# Reading a nanobody interface, one mutation at a time

The target is a DNA-binding NtrC family response regulator from Alphaproteobacteria. The site considered here spans helices, short stretches of strand, neighbouring loops and the tail of the chain shown.

Target sequence: MVDAPLHGCRVLVIEDEFLLADELADALRDAGAMVLGPVGTVQHAIDLIRAEARIDCAVVDVNLGGEMVFPAAELLQTRGIPFFFTTGYDASALPPSFRTVLRCEKPVDLRRLQQAISAMHSDRPEGGTVMRVPTPNR

Starting nanobody: QLQLVESGGGLVQAGGSMRLSCAASGFADIFLMGWHRQAPGKQRELVAKIFAIFTRYDDSVKGRFTISRDNTKNTVYLQMNSLKVEDTAVYYCAASAMGPIGVEEYWGQGTQVTVSS

Predicted structure:
Amino acid sequence: MVDAPLHGCRVLVIEDEFLLADELADALRDAGAMVLGPVGTVQHAIDLIRAEARIDCAVVDVNLGGEMVFPAAELLQTRGIPFFFTTGYDASALPPSFRTVLRCEKPVDLRRLQQAISAMHSDRPEGGTVMRVPTPNR
Amino acid sequence: QLQLVESGGGLVQAGGSMRLSCAASGFADIFLMGWHRQAPGKQRELVAKIFAIFTRYDDSVKGRFTISRDNTKNTVYLQMNSLKVEDTAVYYCAASAMGPIGVEEYWGQGTQVTVSS
């Protein structure tokens, strides 16, 4: 396991619950990331996404105090920025364009989230996860 | 049974095209698929990866290679155009899935692509 697995990674956090936002930001920074935000409204998220030249990944709450995040998520997709949802929602409750996006159920398992971000960011076939080479059976 | 099965490799002339396929079976919660390659005597390196609709390419293949995914089949494709001798390598399919103790990465057996001048 690399001691700073998210080194050089610029991660946007979109979360309206203050203590969870701080907890996510702290955990990501401890892993070596630069945290953008946190932002707690759809409009603040959109403004930040438009202003930032480089966002490597985003951690995105689906429901921001009763406002659904989908307009910001669409902008992330348009800019080619990968993201994960933090949600209690089932995949069938999401718009079809977002059903393949990784969902991390609340309460958030920060280690699993960090590993997923690292897998997306890393150019190398390594990680702190179990590596397996499936044998084809025909 | 968790399986990644590559197909589509072979011999091609420089300037030609080739399409690789990788079908994933037995997986739940695949969130990332991609292709890596390993030339003789070199380290395995990223070629392209796809997460939902997001794609990332190595600079050496941008504009020539296209990765795509058919989510209904859990199959990823690599369309390789304008092939160069430098693209000669074993190409490995990779998939990341969310497992019980964290992210799990899986690899295919690889398929040889040989580009002749």

Every structure and binding effect described here is predicted by computation, not measured. Residues are numbered sequentially along each chain, without an antibody numbering scheme. Each variant carries one mutation in the binder and is compared with the parent sequence, the best design so far.

## 1. F to M at position 51

The starting design has no reliable pose, so the contacts of its CDR2 residue F51 are unknown. What happens when a flexible methionine replaces the ring?

Result: The variant ranks about the same and is not kept. M51 rests against target P82, F84 and M120, but these hydrophobic contacts bring no clear advantage.

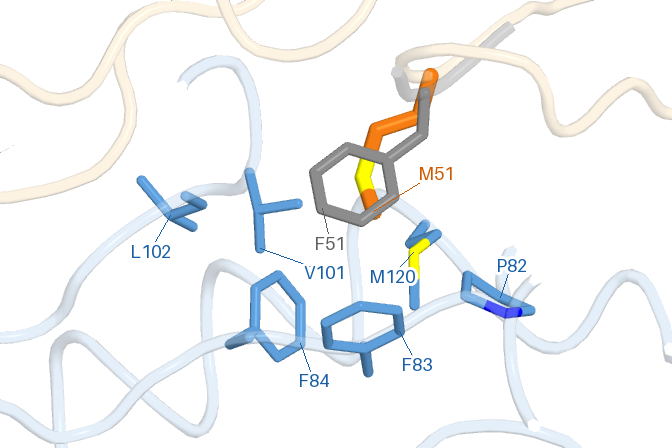
F to M at position 51, with the old side chain gray, the new one orange and target residues, including P82, F84 and M120, blue. Each close-up shows one of several predicted models, with close polar atoms joined by dashes; some don't hold up in repeat predictions, and the text doesn't count them.

## 2. P to R at position 100

Binder P100, in CDR3, likewise has no known partners. Does a long, positive side chain in place of rigid proline matter?

Result: Predicted binding is essentially unchanged, and the parent sequence stays. The pose remains uncertain, leaving no contacts to interpret.

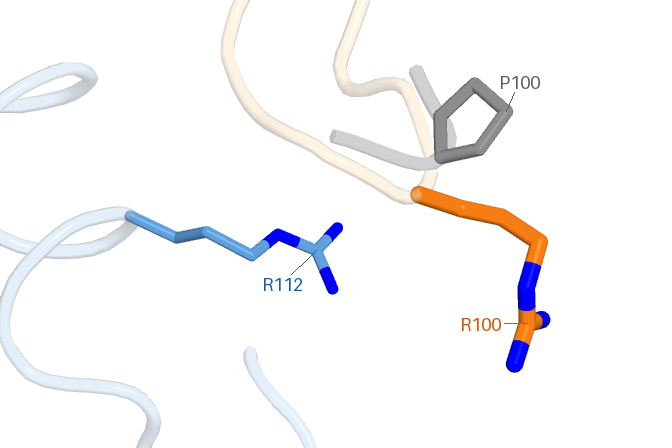
P to R at position 100, with target R112.

## 3. G to E at position 102

Binder G102, also in CDR3, cannot be reliably placed against the target either. What does adding an acidic side chain do?

Result: The modelled interaction gets far stronger, and this variant becomes the parent sequence. E102 forms a salt bridge with target R111. Charge pairing may contribute, though replacing flexible glycine with a polar side chain could itself help settle the loop.

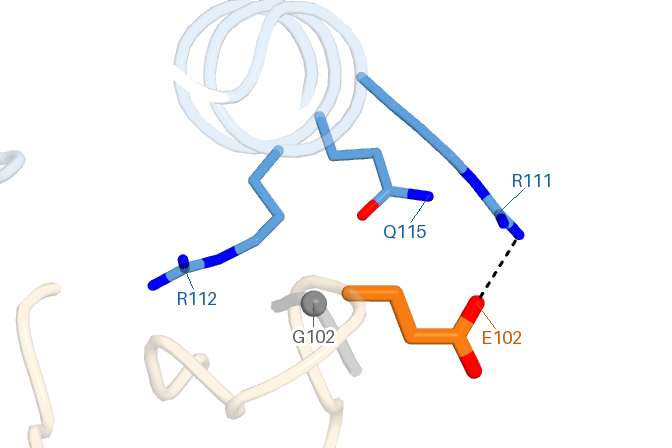
G to E at position 102, with target R111, R112 and Q115.

## 4. F to L at position 31

In CDR1, F31 lies against target L102, A116 and A119. How does leucine, smaller but still hydrophobic, compare?

Result: Predicted binding is far weaker, so F31 stays. The variant has no dependable pose, suggesting that this patch needs the ring's size and shape as well as its hydrophobicity.

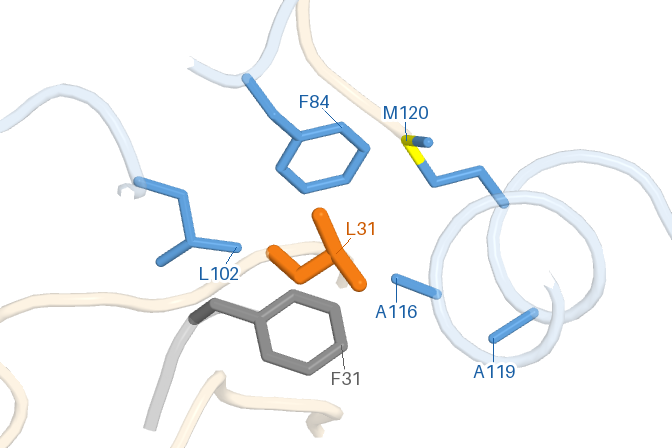
F to L at position 31, with target L102, A116 and A119.

## 5. I to D at position 101

In CDR3, I101 only grazes target D109, R111 and R112. What does a negative charge do among these mixed charges?

Result: The ranking hardly moves, and I101 is retained. D101 brushes target D109 and R112, while binder L32 loses its packing against target M120. Position 101 may be too loosely engaged for its charge to count.

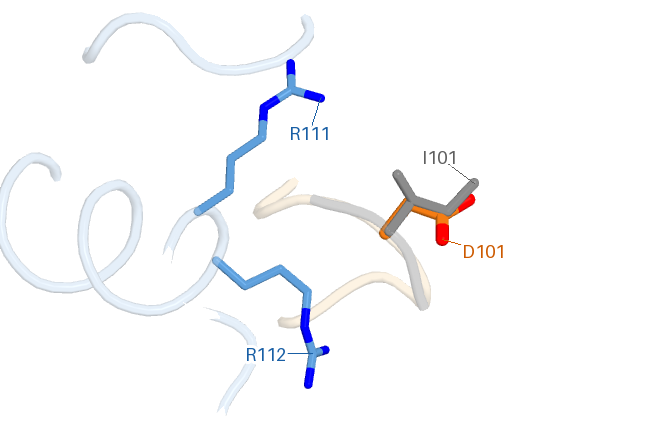
I to D at position 101, with target R111 and R112.

## 6. I to F at position 101

Does an aromatic ring make a difference where binder I101 skims target D109, R111 and R112?

Result: The modelled interaction holds steady, and the parent sequence stands. F101 makes only slight contact with target R112, so the extra bulk apparently finds little to fill.

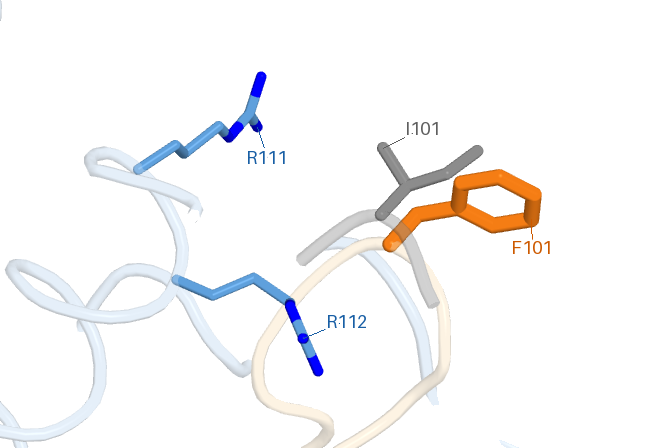
I to F at position 101, with target R111 and R112.

## 7. F to Y at position 54

In CDR2, F54 sits against target Q77, G80, I81, P82 and F83. What follows from giving its ring a hydroxyl?

Result: This variant ranks level with the parent sequence and is set aside. Y54 hydrogen-bonds to the backbone of target I81 but no longer packs against F83. The gain and loss may cancel.

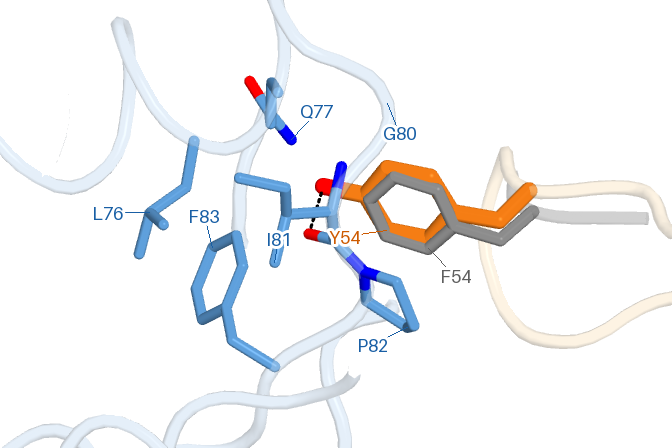
F to Y at position 54, with target Q77, I81, P82 and F83.

## 8. F to Y at position 31

How does the same hydroxyl fare on binder F31, whose partners are target L102, A116 and A119?

Result: The variant ranks far lower, loses its reliable pose and is dropped. Burying a polar group on this nonpolar patch is probably costly. Taken with leucine, this points to a close fit for phenylalanine.

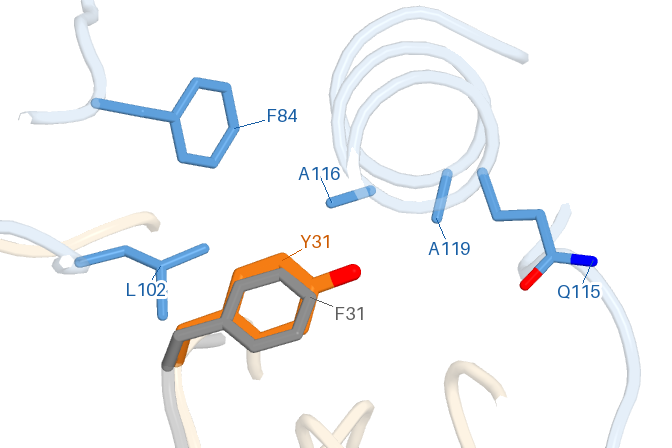
F to Y at position 31, with target L102, A116 and A119.

## 9. K to A at position 49

In CDR2, K49 hydrogen-bonds to the backbone of target A119, M120 and S122. What happens when its side chain is cut to a methyl group?

Result: The modelled interaction gets far weaker, so K49 remains. No trustworthy pose emerges. Lysine's ammonium group suits the carbonyls exposed at a helix end, and alanine probably removes that anchor.

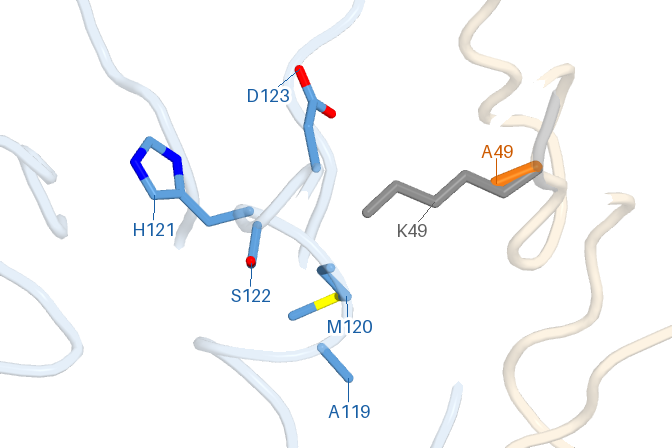
K to A at position 49, with the variant laid onto the parent sequence's pose beside target A119, M120 and S122.

## 10. F to W at position 54

Binder F54 covers target Q77 and the stretch from G80 to F83. How does a larger, two-ring side chain do here?

Result: Predicted binding is stronger, and W54 joins E102 in the parent sequence. Tryptophan keeps the contacts from target G80 to F83, gives up Q77 and reaches V101. Broader hydrophobic coverage, which tyrosine did not provide, may explain the gain. Binder E105 also no longer sits near the like-charged target E126.

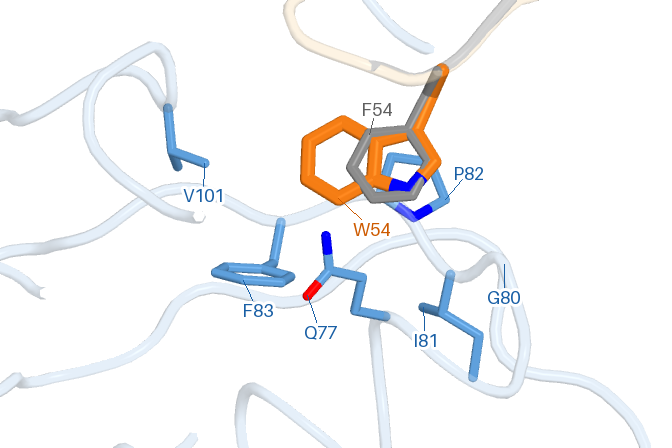
F to W at position 54, with target I81, P82, F83 and V101.

## 11. Y to K at position 106

In CDR3, Y106 has no lasting contact with the target. Does lysine change anything?

Result: The variant ranks lower and is not carried forward. K106 also lacks a steady partner, and binder L32 loses its packing against target M120. Contacts at position 106 do not explain the drop, which may be indirect.

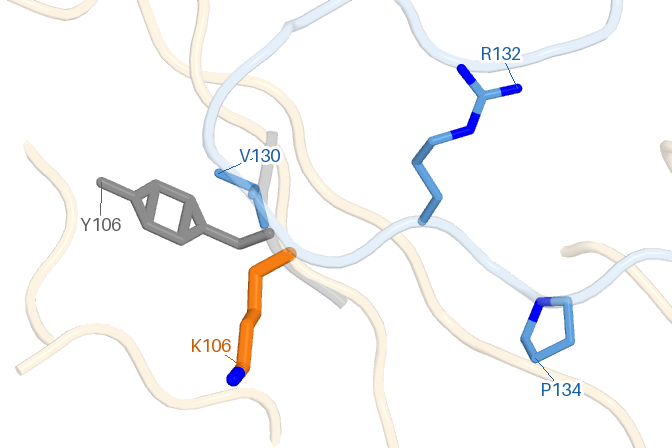
Y to K at position 106, with target V130, R132 and P134.

## 12. I to E at position 101

Binder I101 still lightly touches target D109, R111 and R112. What about an acid with more reach than aspartate?

Result: Predicted binding stays much the same, so I101 remains. E101 merely grazes target D109 and R112, consistent with a tolerant position at the interface's edge.

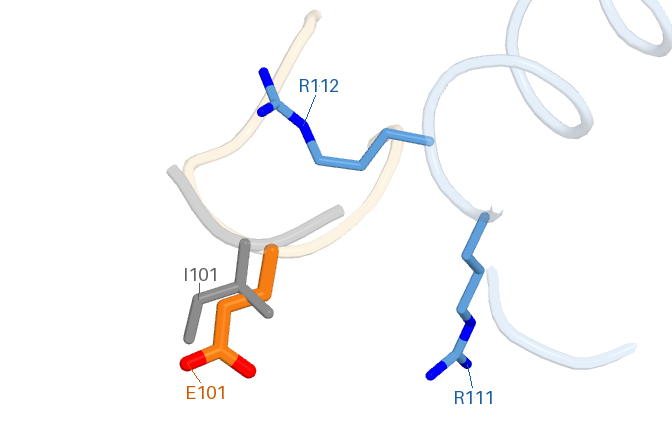
I to E at position 101, with target R111 and R112.

## 13. E to Q at position 105

In CDR3, E105 leans on target V130. What is the effect of removing its charge while keeping its size?

Result: There is no clear change in rank, and E105 stays. Q105 packs against target P125, and its backbone hydrogen-bonds to those of T129 and M131. Binder E102 and Y106 also gain packing against target T129 and M131, respectively. Extra contacts along this tail need not strengthen predicted binding.

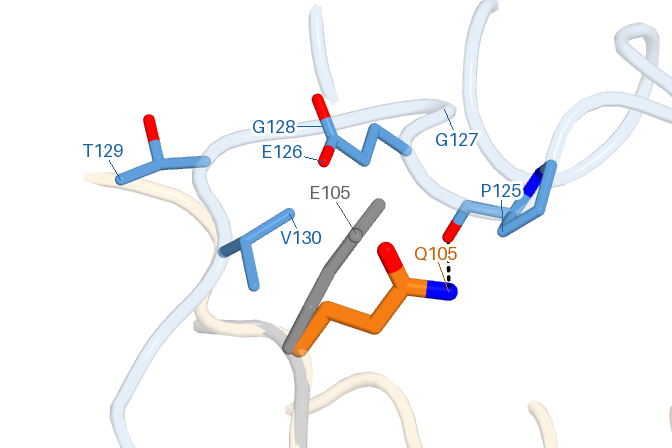
E to Q at position 105, with target P125, T129 and V130.

## 14. Y to F at position 106

Binder Y106 has no consistent target partner in the parent sequence. Does its hydroxyl matter?

Result: The modelled interaction is about as strong as before, and Y106 is kept. F106 rests on target M131. Since phenylalanine is tolerated and lysine ranks lower, the ring may help support the binder's loop.

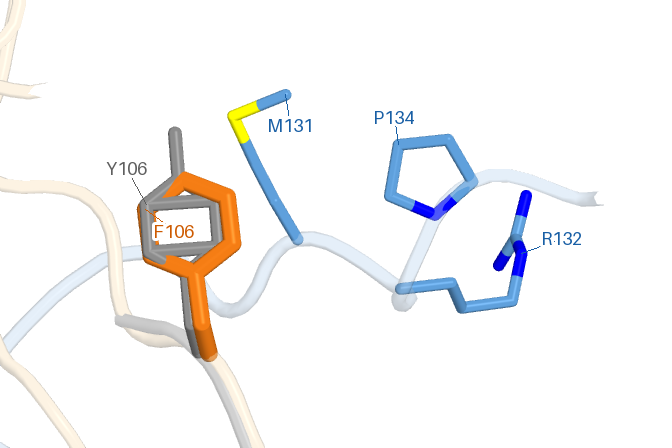
Y to F at position 106, with target M131, R132 and P134.

## 15. E to Q at position 102

In the current parent sequence, E102 only brushes target R111, R112, Q115 and T129. How does its neutral counterpart compare?

Result: The two rank about equally, and E102 stays. Q102 lightly contacts target R112 and Q115. The charge appears dispensable in this background, so the earlier gain may owe more to replacing glycine than to the salt bridge.

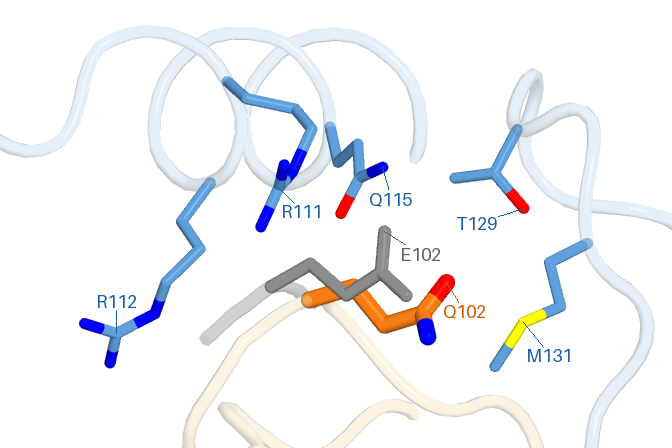
E to Q at position 102, with target R111, R112 and Q115.

## 16. S to H at position 96

In CDR3, S96 just reaches target A119. What does a bulkier histidine do there?

Result: Predicted binding is stronger, and the mutation is kept. H96 packs against target A119, probably filling space that serine leaves open.

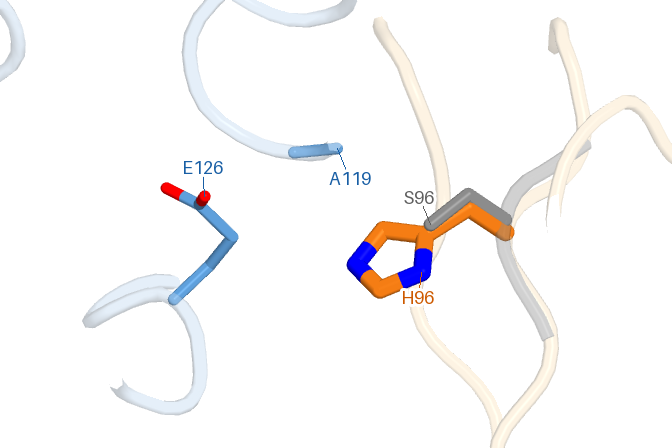
S to H at position 96, with target A119 and E126.

## The final design and what the target favors

The best design combines G to E at position 102, F to W at position 54 and S to H at position 96. It ranks far higher than the start, and its interface is predicted with moderate confidence.

Final sequence: QLQLVESGGGLVQAGGSMRLSCAASGFADIFLMGWHRQAPGKQRELVAKIFAIWTRYDDSVKGRFTISRDNTKNTVYLQMNSLKVEDTAVYYCAAHAMGPIEVEEYWGQGTQVTVSS

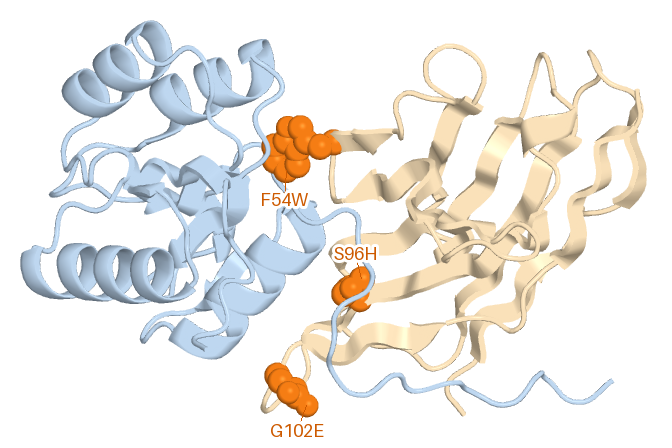
The final complex, with the target pale blue, the binder pale orange and side chains that differ from the start as orange spheres.

The predictions favor close packing around target A119, supplied by binder F31, L32 and H96. On the patch formed by target I81, P82, F83 and V101, they prefer tryptophan at binder position 54 to either smaller aromatic tried. They also favor lysine at binder position 49 to meet the backbone at the helix end. Nearby, binder R56 forms a salt bridge with target D123, although no variant tests it.

At binder position 102, a long polar side chain is favored, with glutamate and glutamine ranking alike. Positions 101 and 105 tolerate the substitutions tried but gain nothing from them. The binder residues the predictions argue against are leucine or tyrosine at 31, alanine at 49, glycine at 102 and lysine in place of the aromatic ring at 106.